# Editing an antibody against a 4'-phosphopantetheinyl transferase domain

The target is a 4'-phosphopantetheinyl transferase domain-containing protein from Candidatus Kaiserbacteria. Its site combines helices, loops and strands, with hydrophobic side chains lying among charged ones.

The target sequence is: MNIGIDIVRISRVEEMLRDPVRAGEVFAPEEMTADIQTMAGRFAAKEAYFKAVGEKRDWKSVLVLKHEGGMPYLVCPEENRAKVSISHDGDYATAIVLIE

We start from this antibody Fv: VH: EVQLVESGGGLVQPGGSLRLSCAASGFTISDYLMSWVRQAPGKGLEWVSVILFEDFIFYADSVKGRFTISRHNSKNTLYLQMNSLRAEDTAVYYCARVPNAHYVWGQGTTVTVSS VL: DIVMTQSPSFLSASVGDRVTITCRASQGVSLYLAWYQQKPGKAPKLLIYAISHLQSGVPSRFSGSGSGTEFTLTISSLQPEDFATYYCQQSYDLSSITFGQGTKLEIK

The predicted pose of the binder on its target:
Amino acid sequence: MNIGIDIVRISRVEEMLRDPVRAGEVFAPEEMTADIQTMAGRFAAKEAYFKAVGEKRDWKSVLVLKHEGGMPYLVCPEENRAKVSISHDGDYATAIVLIE
Amino acid sequence: EVQLVESGGGLVQPGGSLRLSCAASGFTISDYLMSWVRQAPGKGLEWVSVILFEDFIFYADSVKGRFTISRHNSKNTLYLQMNSLRAEDTAVYYCARVPNAHYVWGQGTTVTVSS
Amino acid sequence: DIVMTQSPSFLSASVGDRVTITCRASQGVSLYLAWYQQKPGKAPKLLIYAISHLQSGVPSRFSGSGSGTEFTLTISSLQPEDFATYYCQQSYDLSSITFGQGTKLEIK
């Protein structure tokens, strides 16, 4: 059982989204929305995922999506063994990833 | 109910211009990645363009420099301005919303480029 | 550009058959592989995203698999409503989203 956590400044992700080439290297079309807090949470979730796996992987080796109820989930090689929770407050977003 | 309705297709001569519209209802287009995809008669699907913000836009190489994607948020409408049209641009043009796992497509509008 | 090549381009099958369609990418596309179904005169319908995840409302007889550059769509028991054209799509390169040329599935 491995755990990763990450915190990111929302403005950093907002700046990245204004560079479409850079954003396209990190996010799939399915992940993209104009809601910057959501995008910052997804960025933090990918960082937390890499920490939980124990190695840096391709940004696009994991998708961070939401169920209709708004609950985040990961699409990744670890499948349903990988769980994620995302939160944001003020200028920051944070995510925790657990791999069983 | 989420819906996309394309319009503005028609017959146009080579070198001409045409503007396609895609009216959205049930959601706000400025919140989502929006796309144009086309399909020539009897052929497969070809991606044309995507937009998220006014400075977050990509075009397929086949249309770059000739087509412009845009939107008017107050009208909740996506546009495709097509200039310098060629015979190979003849197709049904679809607009699409690209959300998490809930793709929404319009029914398409037909563009015919012919002498 | 990432070229997507489907095999076969045309397939004739009977109701109840197991059908497999293959998609080959000219380079790796990671998880960024989707399958669409299109019936004549209709817009495409998403079946599968991220290689193997069924879109909501898609029957469980549809499944997807593969990795790297080789991917398959399988229909375990063909139904009358499954006669359509199928497309794979990659979105790995957002600046150059591409589709396979299509596989037309017809009733035998």

Numbering is sequential along each chain. Antibody residues carry VH or VL, and unlabelled residues are the target's. Every structure and binding effect here is computed, not measured. Each variant is built on, and compared with, the best design so far, which we call the incumbent.

## VH P99I

We begin with VH P99I, which is predicted to impair binding. In CDR-H3, proline and isoleucine alike only graze E30. VH N100 gains a backbone hydrogen bond to E30 and VL L31 loses S61, leaving no clear explanation. We keep the starting design.

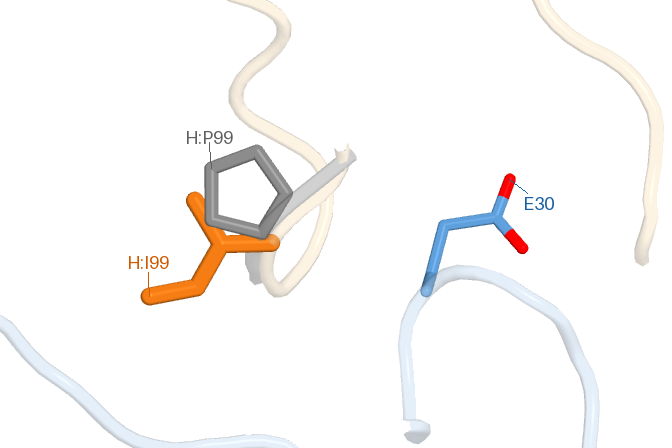
VH P99I beside E30, with the old side chain gray, the new one orange and target residues blue. The close-ups each come from a single predicted structure, whose polar contacts are dashed; the text counts only contacts that most of the models share.

## VL D93S

VL D93S is predicted to be harmless, though no help. This CDR-L3 position only brushes K60 with either side chain, so the negative charge seems dispensable. The incumbent stays.

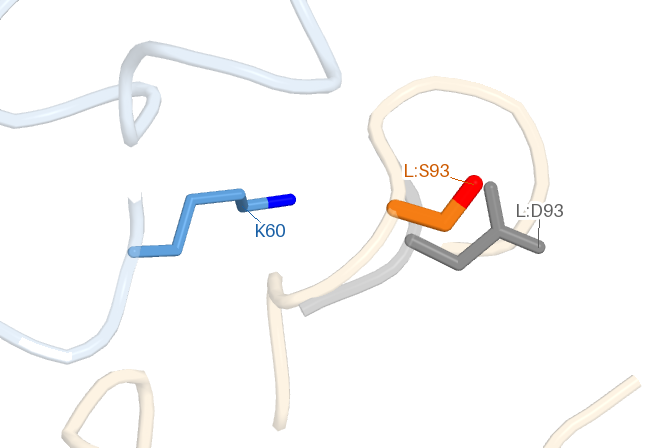
VL D93S beside K60.

## VH F56L/V98N

With VH F56L/V98N, the design is predicted to bind far worse. In the incumbent, VH F56 of CDR-H2 rests on P20, A23 and M32, and VH V98 of CDR-H3 on P29. Both edits could weaken hydrophobic packing, but the variant cannot be placed reliably, so its contacts are unknown. We discard it.

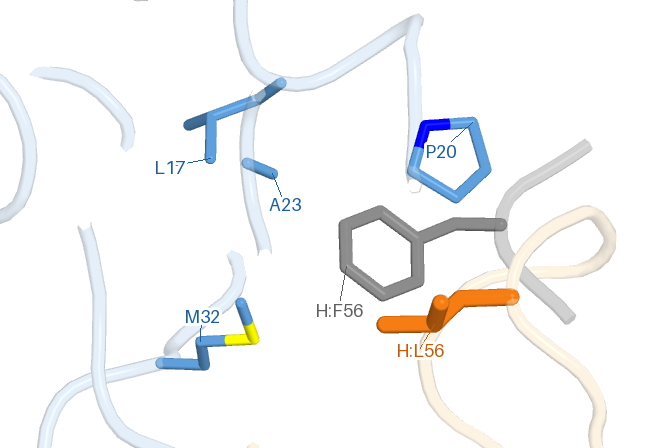
VH F56L with L17, P20, A23 and M32.

## VH F56L/N100R

VH F56L/N100R is far inferior by the score. VH N100 originally skims several residues, including E30, R42 and K66, and again the variant has no trustworthy structure. Suspicion falls on the shared loss of the VH F56 ring, though that edit is never tested alone. Neither edit is kept.

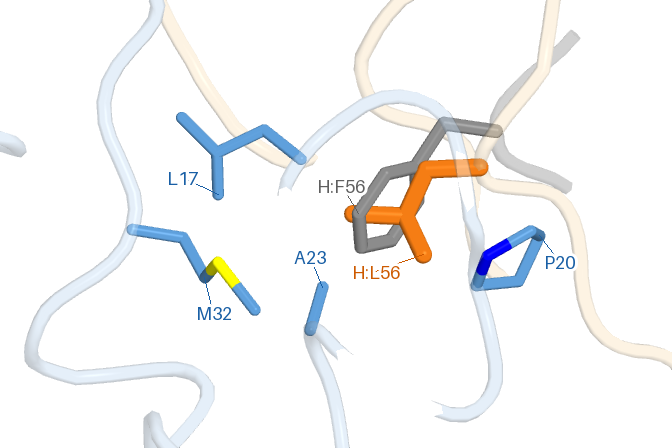
VH F56L against P20, A23 and M32, with L17 also drawn.

## VL Y32S

VL Y32S is predicted to improve binding greatly. The CDR-L1 tyrosine presses against A28, K60 and L63, whereas serine only lightly meets A28 and E30. Why would less contact help? Plausibly the ring crowds this spot, and a small polar group fits better beside the glutamate. This becomes the incumbent.

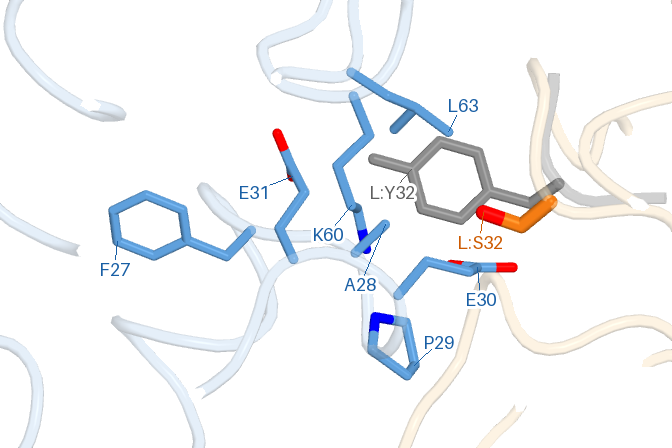
VL Y32S among A28, E30, K60 and L63.

## VH D31Y/VH H102W/VL S91V

The combination VH D31Y/VH H102W/VL S91V is predicted to be harmful. The CDR-H1 tyrosine keeps the backbone bond to A34 and adds T33 and D35. In CDR-H3, tryptophan reaches E68 where histidine had no stable partner, and the CDR-L3 valine adds E30 to its P29 contact. Covering acidic groups with greasy surface may be costly, but we cannot single out an edit. All are dropped.

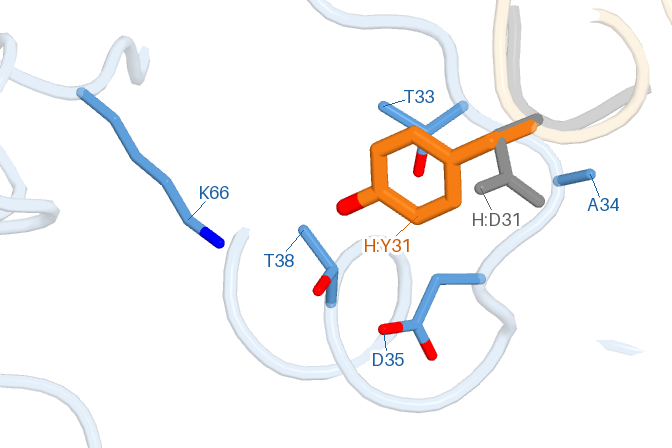
VH D31Y near T33, A34 and D35.

## VL S30F/D93S

VL S30F/D93S leaves predicted binding about the same. In CDR-L1, phenylalanine trades serine's hydrogen bonds to the K60 and S61 backbone for packing against D58 and S61, apparently an even exchange. VL S93 just grazes K60. The incumbent holds.

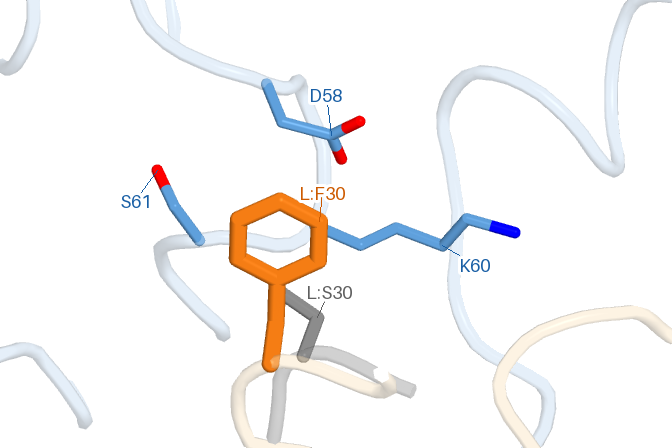
VL S30F with D58, K60 and S61.

## VH L52A

The single edit VH L52A is predicted to bind far worse. Leucine in CDR-H2 lies against T33, while alanine holds no lasting contact. VH L33 and VH F53 pick up M32 and T33, but that seemingly cannot replace the missing bulk. Leucine stays.

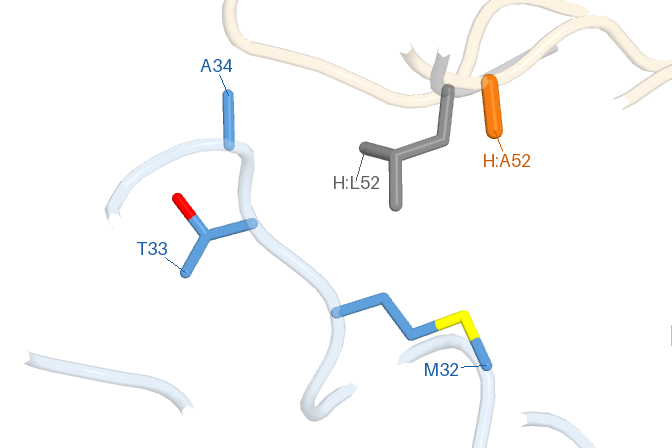
VH L52A facing M32, T33 and A34.

## VH F56I/VL Y92G

VH F56I/VL Y92G is predicted to impair binding severely. Isoleucine keeps P20 and finds L17, but gives up A23 and M32. Glycine in CDR-L3 preserves the backbone bond to K60, yet loses tyrosine's packing on D58 and K60 and its hydrogen bond to D58. Either missing ring could be responsible, and we retain both.

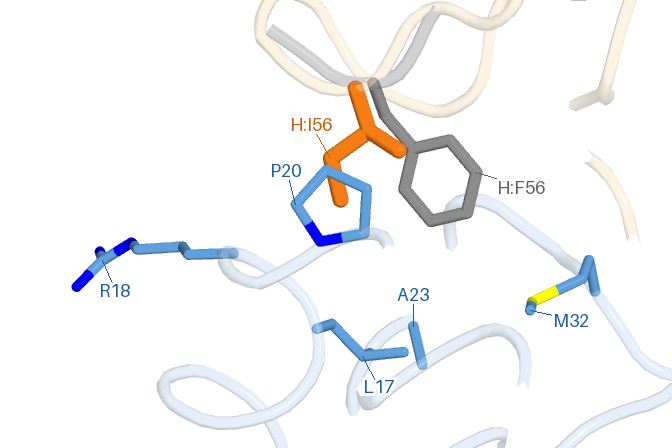
VH F56I with L17, P20, A23 and M32.

## VH P99E/VH H102L/VL S30I

For VH P99E/VH H102L/VL S30I, the score is essentially unchanged. Neither new CDR-H3 residue engages the target steadily, and their predecessors hardly did. VL I30 replaces hydrogen bonds with packing on D58 and S61, as phenylalanine did, suggesting a tolerant position. Nothing is carried forward.

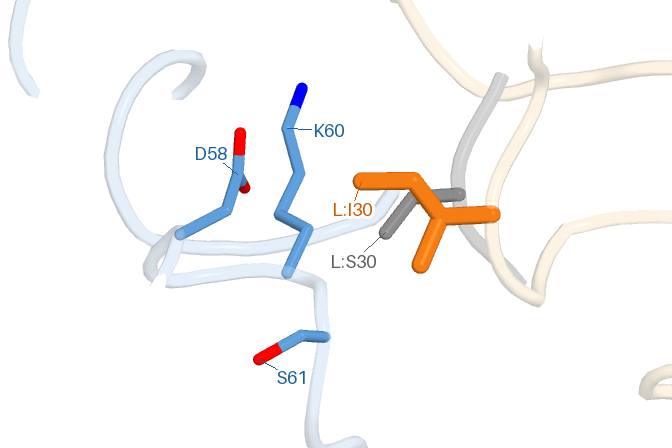
VL S30I near D58, K60 and S61.

## VL S30F/L31W/D93S

VL S30F/L31W/D93S is predicted to bind better. We have seen VL S30F/D93S make no difference to this incumbent, so the credit goes to VL L31W, at least in their company. Like leucine, this CDR-L1 tryptophan contacts S61, L63 and V75. It gives up V62, but extends to C76 and P77 and hydrogen-bonds to the S61 backbone. A broad ring with a hydrogen-bond donor appears well suited here.

Alongside it, VL F30 lies on D58, K60 and S61, and VL S32 now bonds to E30. All three edits enter the incumbent.

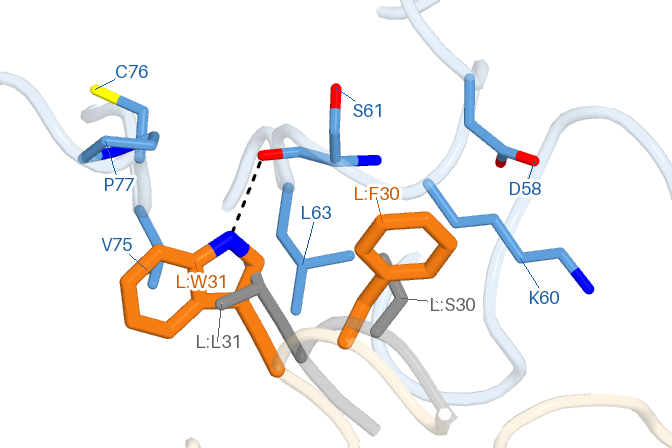
VL L31W and VL S30F with D58, K60, S61, L63, V75, C76 and P77.

## VL F30Y/S32I

VL F30Y/S32I is inferior by the score. VL Y30 keeps the phenylalanine's partners. VL I32 loses the hydrogen bond to E30 and returns to A28, K60 and L63, just where the original tyrosine sat. That fits the crowding idea, although the edits are not separated. We decline both.

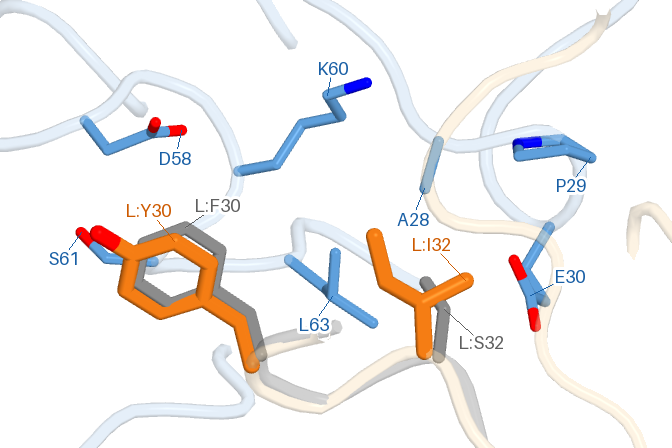
VL F30Y/S32I with A28, E30, D58, K60, S61 and L63.

## VH D31N/VH L52F/VL W31L

VH D31N/VH L52F/VL W31L is predicted to be very harmful. VH N31 keeps the backbone bond to A34, while VH F52 holds M32 and T33 but loses A34. Restoring VL L31 forfeits C76, P77 and the S61 hydrogen bond, and the VL S32 bond to E30 also disappears. Losing tryptophan probably explains part of the drop. The incumbent stands.

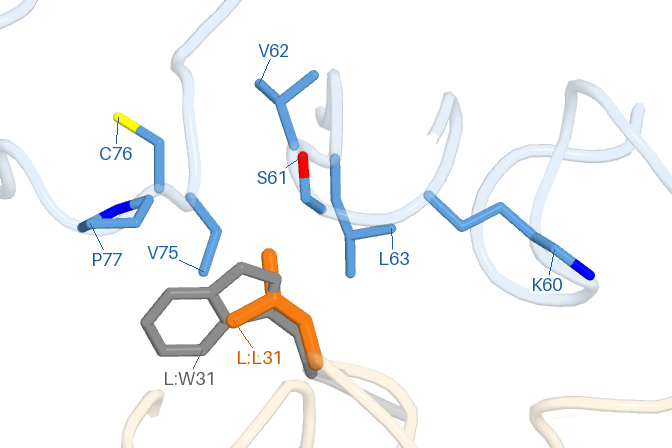
VL W31L with S61, L63, V75, C76 and P77.

## VL H53Y/L94F

VL H53Y/L94F is predicted to be helpful. In CDR-L2, tyrosine retains histidine's contact with V75 and adds Y73. In CDR-L3, phenylalanine retains leucine's P29 and M32 and reaches G24. Both rings seem to widen existing nonpolar contacts, though we cannot divide the credit. The pair is carried forward.

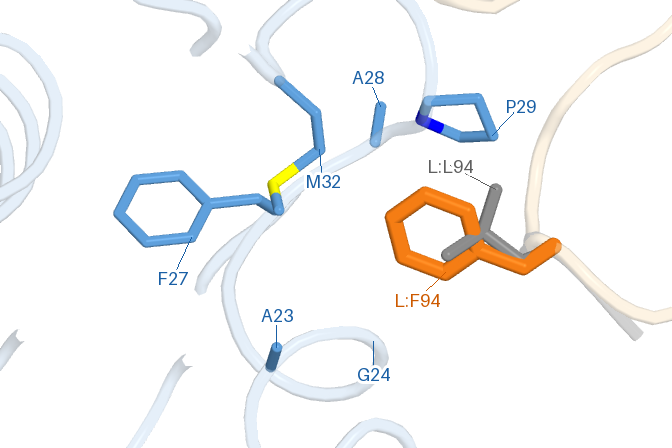
VL L94F against G24, P29 and M32.

## VH L52F/VL Y49W

VH L52F/VL Y49W is predicted to bind worse. This time VH F52 covers M32, T33 and A34, just as leucine does. Tryptophan at the VL framework position keeps L65 but loses tyrosine's hydrogen bond to Y73. Nearby, VL Y53 loses Y73 and VL A50 loses V75, so the larger ring may disturb its neighbours. We adopt neither edit.

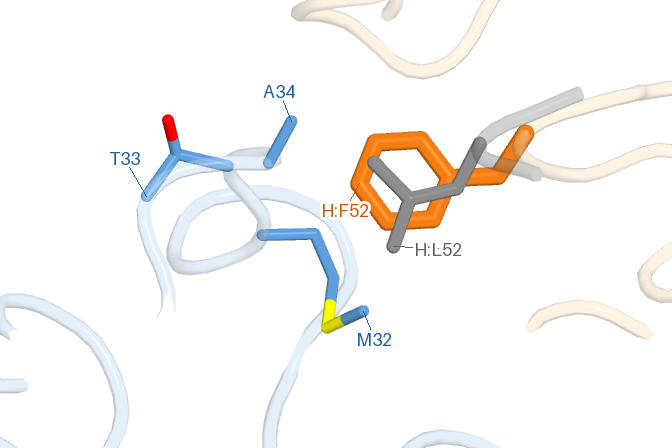
VH L52F with M32, T33 and A34.

## VH P99K/VH N100Y/VL F94M

By the score, VH P99K/VH N100Y/VL F94M is inferior. Lysine loses proline's faint touch on E30. VH Y100 exchanges asparagine's hydrogen bond to R42 for packing on E30, L65 and K66 and a bond to the K66 backbone. VL M94 keeps P29 and M32 but misses G24. The added contacts bring no net benefit, and the incumbent remains.

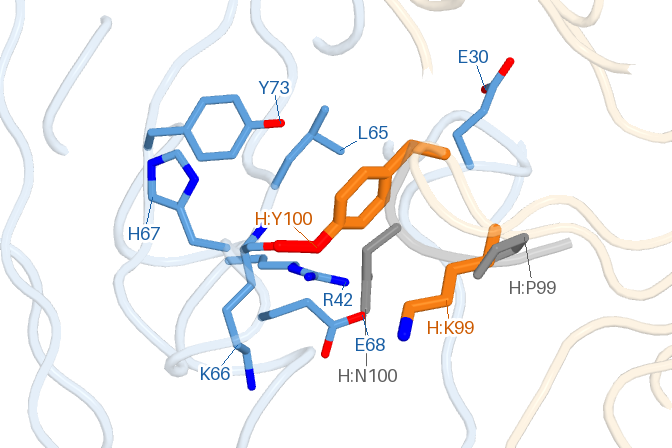
VH P99K/N100Y near E30, R42, L65 and K66.

## VH F58I/VL W31V/VL S91F

VH F58I/VL W31V/VL S91F is predicted to impair binding greatly. In CDR-H2, isoleucine touches P20 as phenylalanine does. VL V31 keeps only L63 and V75, surrendering S61, C76 and P77. VL F91 still meets P29, but puts a ring against E30 where serine offered a hydrogen bond. Both VL changes are plausible causes, and the variant is set aside.

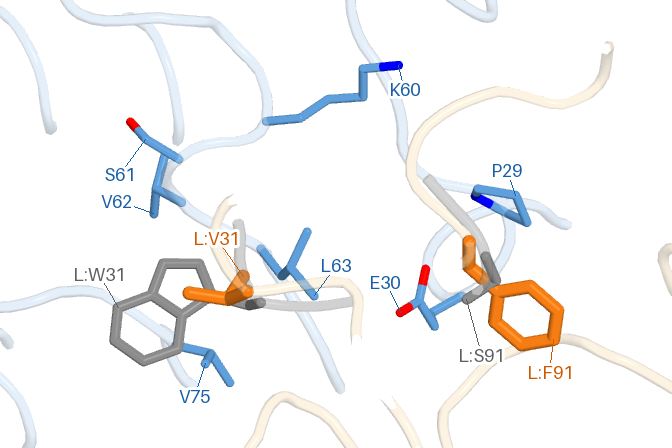
VL W31V/S91F with P29, E30, S61, L63 and V75.

## What this target wants

The best design overall carries VL S30F/L31W/Y32S/H53Y/D93S/L94F, with VH unchanged. Its interface is modelled with confidence, and it is predicted to bind far better than the start.

Its sequence is: VH: EVQLVESGGGLVQPGGSLRLSCAASGFTISDYLMSWVRQAPGKGLEWVSVILFEDFIFYADSVKGRFTISRHNSKNTLYLQMNSLRAEDTAVYYCARVPNAHYVWGQGTTVTVSS VL: DIVMTQSPSFLSASVGDRVTITCRASQGVFWSLAWYQQKPGKAPKLLIYAISYLQSGVPSRFSGSGSGTEFTLTISSLQPEDFATYYCQQSYSFSSITFGQGTKLEIK

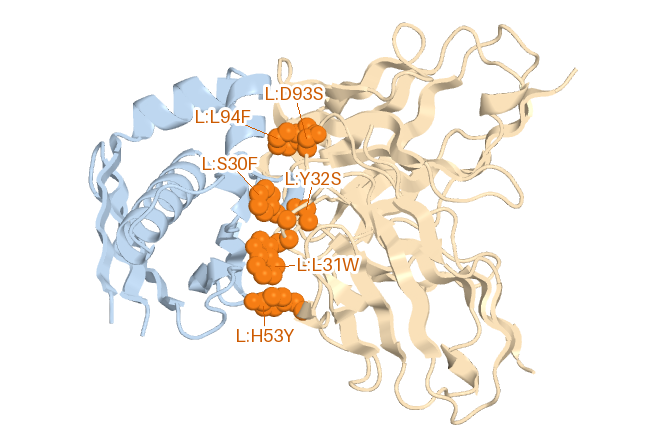
The final complex, with the target pale blue, the binder pale orange and side chains that differ from the start as orange spheres.

The predictions favor large side chains over nonpolar patches and small polar ones beside E30. The clearest evidence supports serine at VL 32, tryptophan at VL 31 spanning S61 to P77, and leucine at VH 52 against M32, T33 and A34.

Combined edits give less direct support to VH F56 over P20, A23 and M32, VL Y92 along K60, and VL Y53 with VL F94. They also favor keeping the hydrogen bonds from VL S91 to E30, VL Y49 to Y73 and VH N100 to R42. VL 30 and VL 93 look more forgiving.

The predictions argue against bulk at VL 32, greasy groups at VL 91, isoleucine at VH 99, and shrinking VL W31, VH L52 or VH F56. On this surface, extra contact appears to pay only where the side chain has room and suits the chemistry beneath it.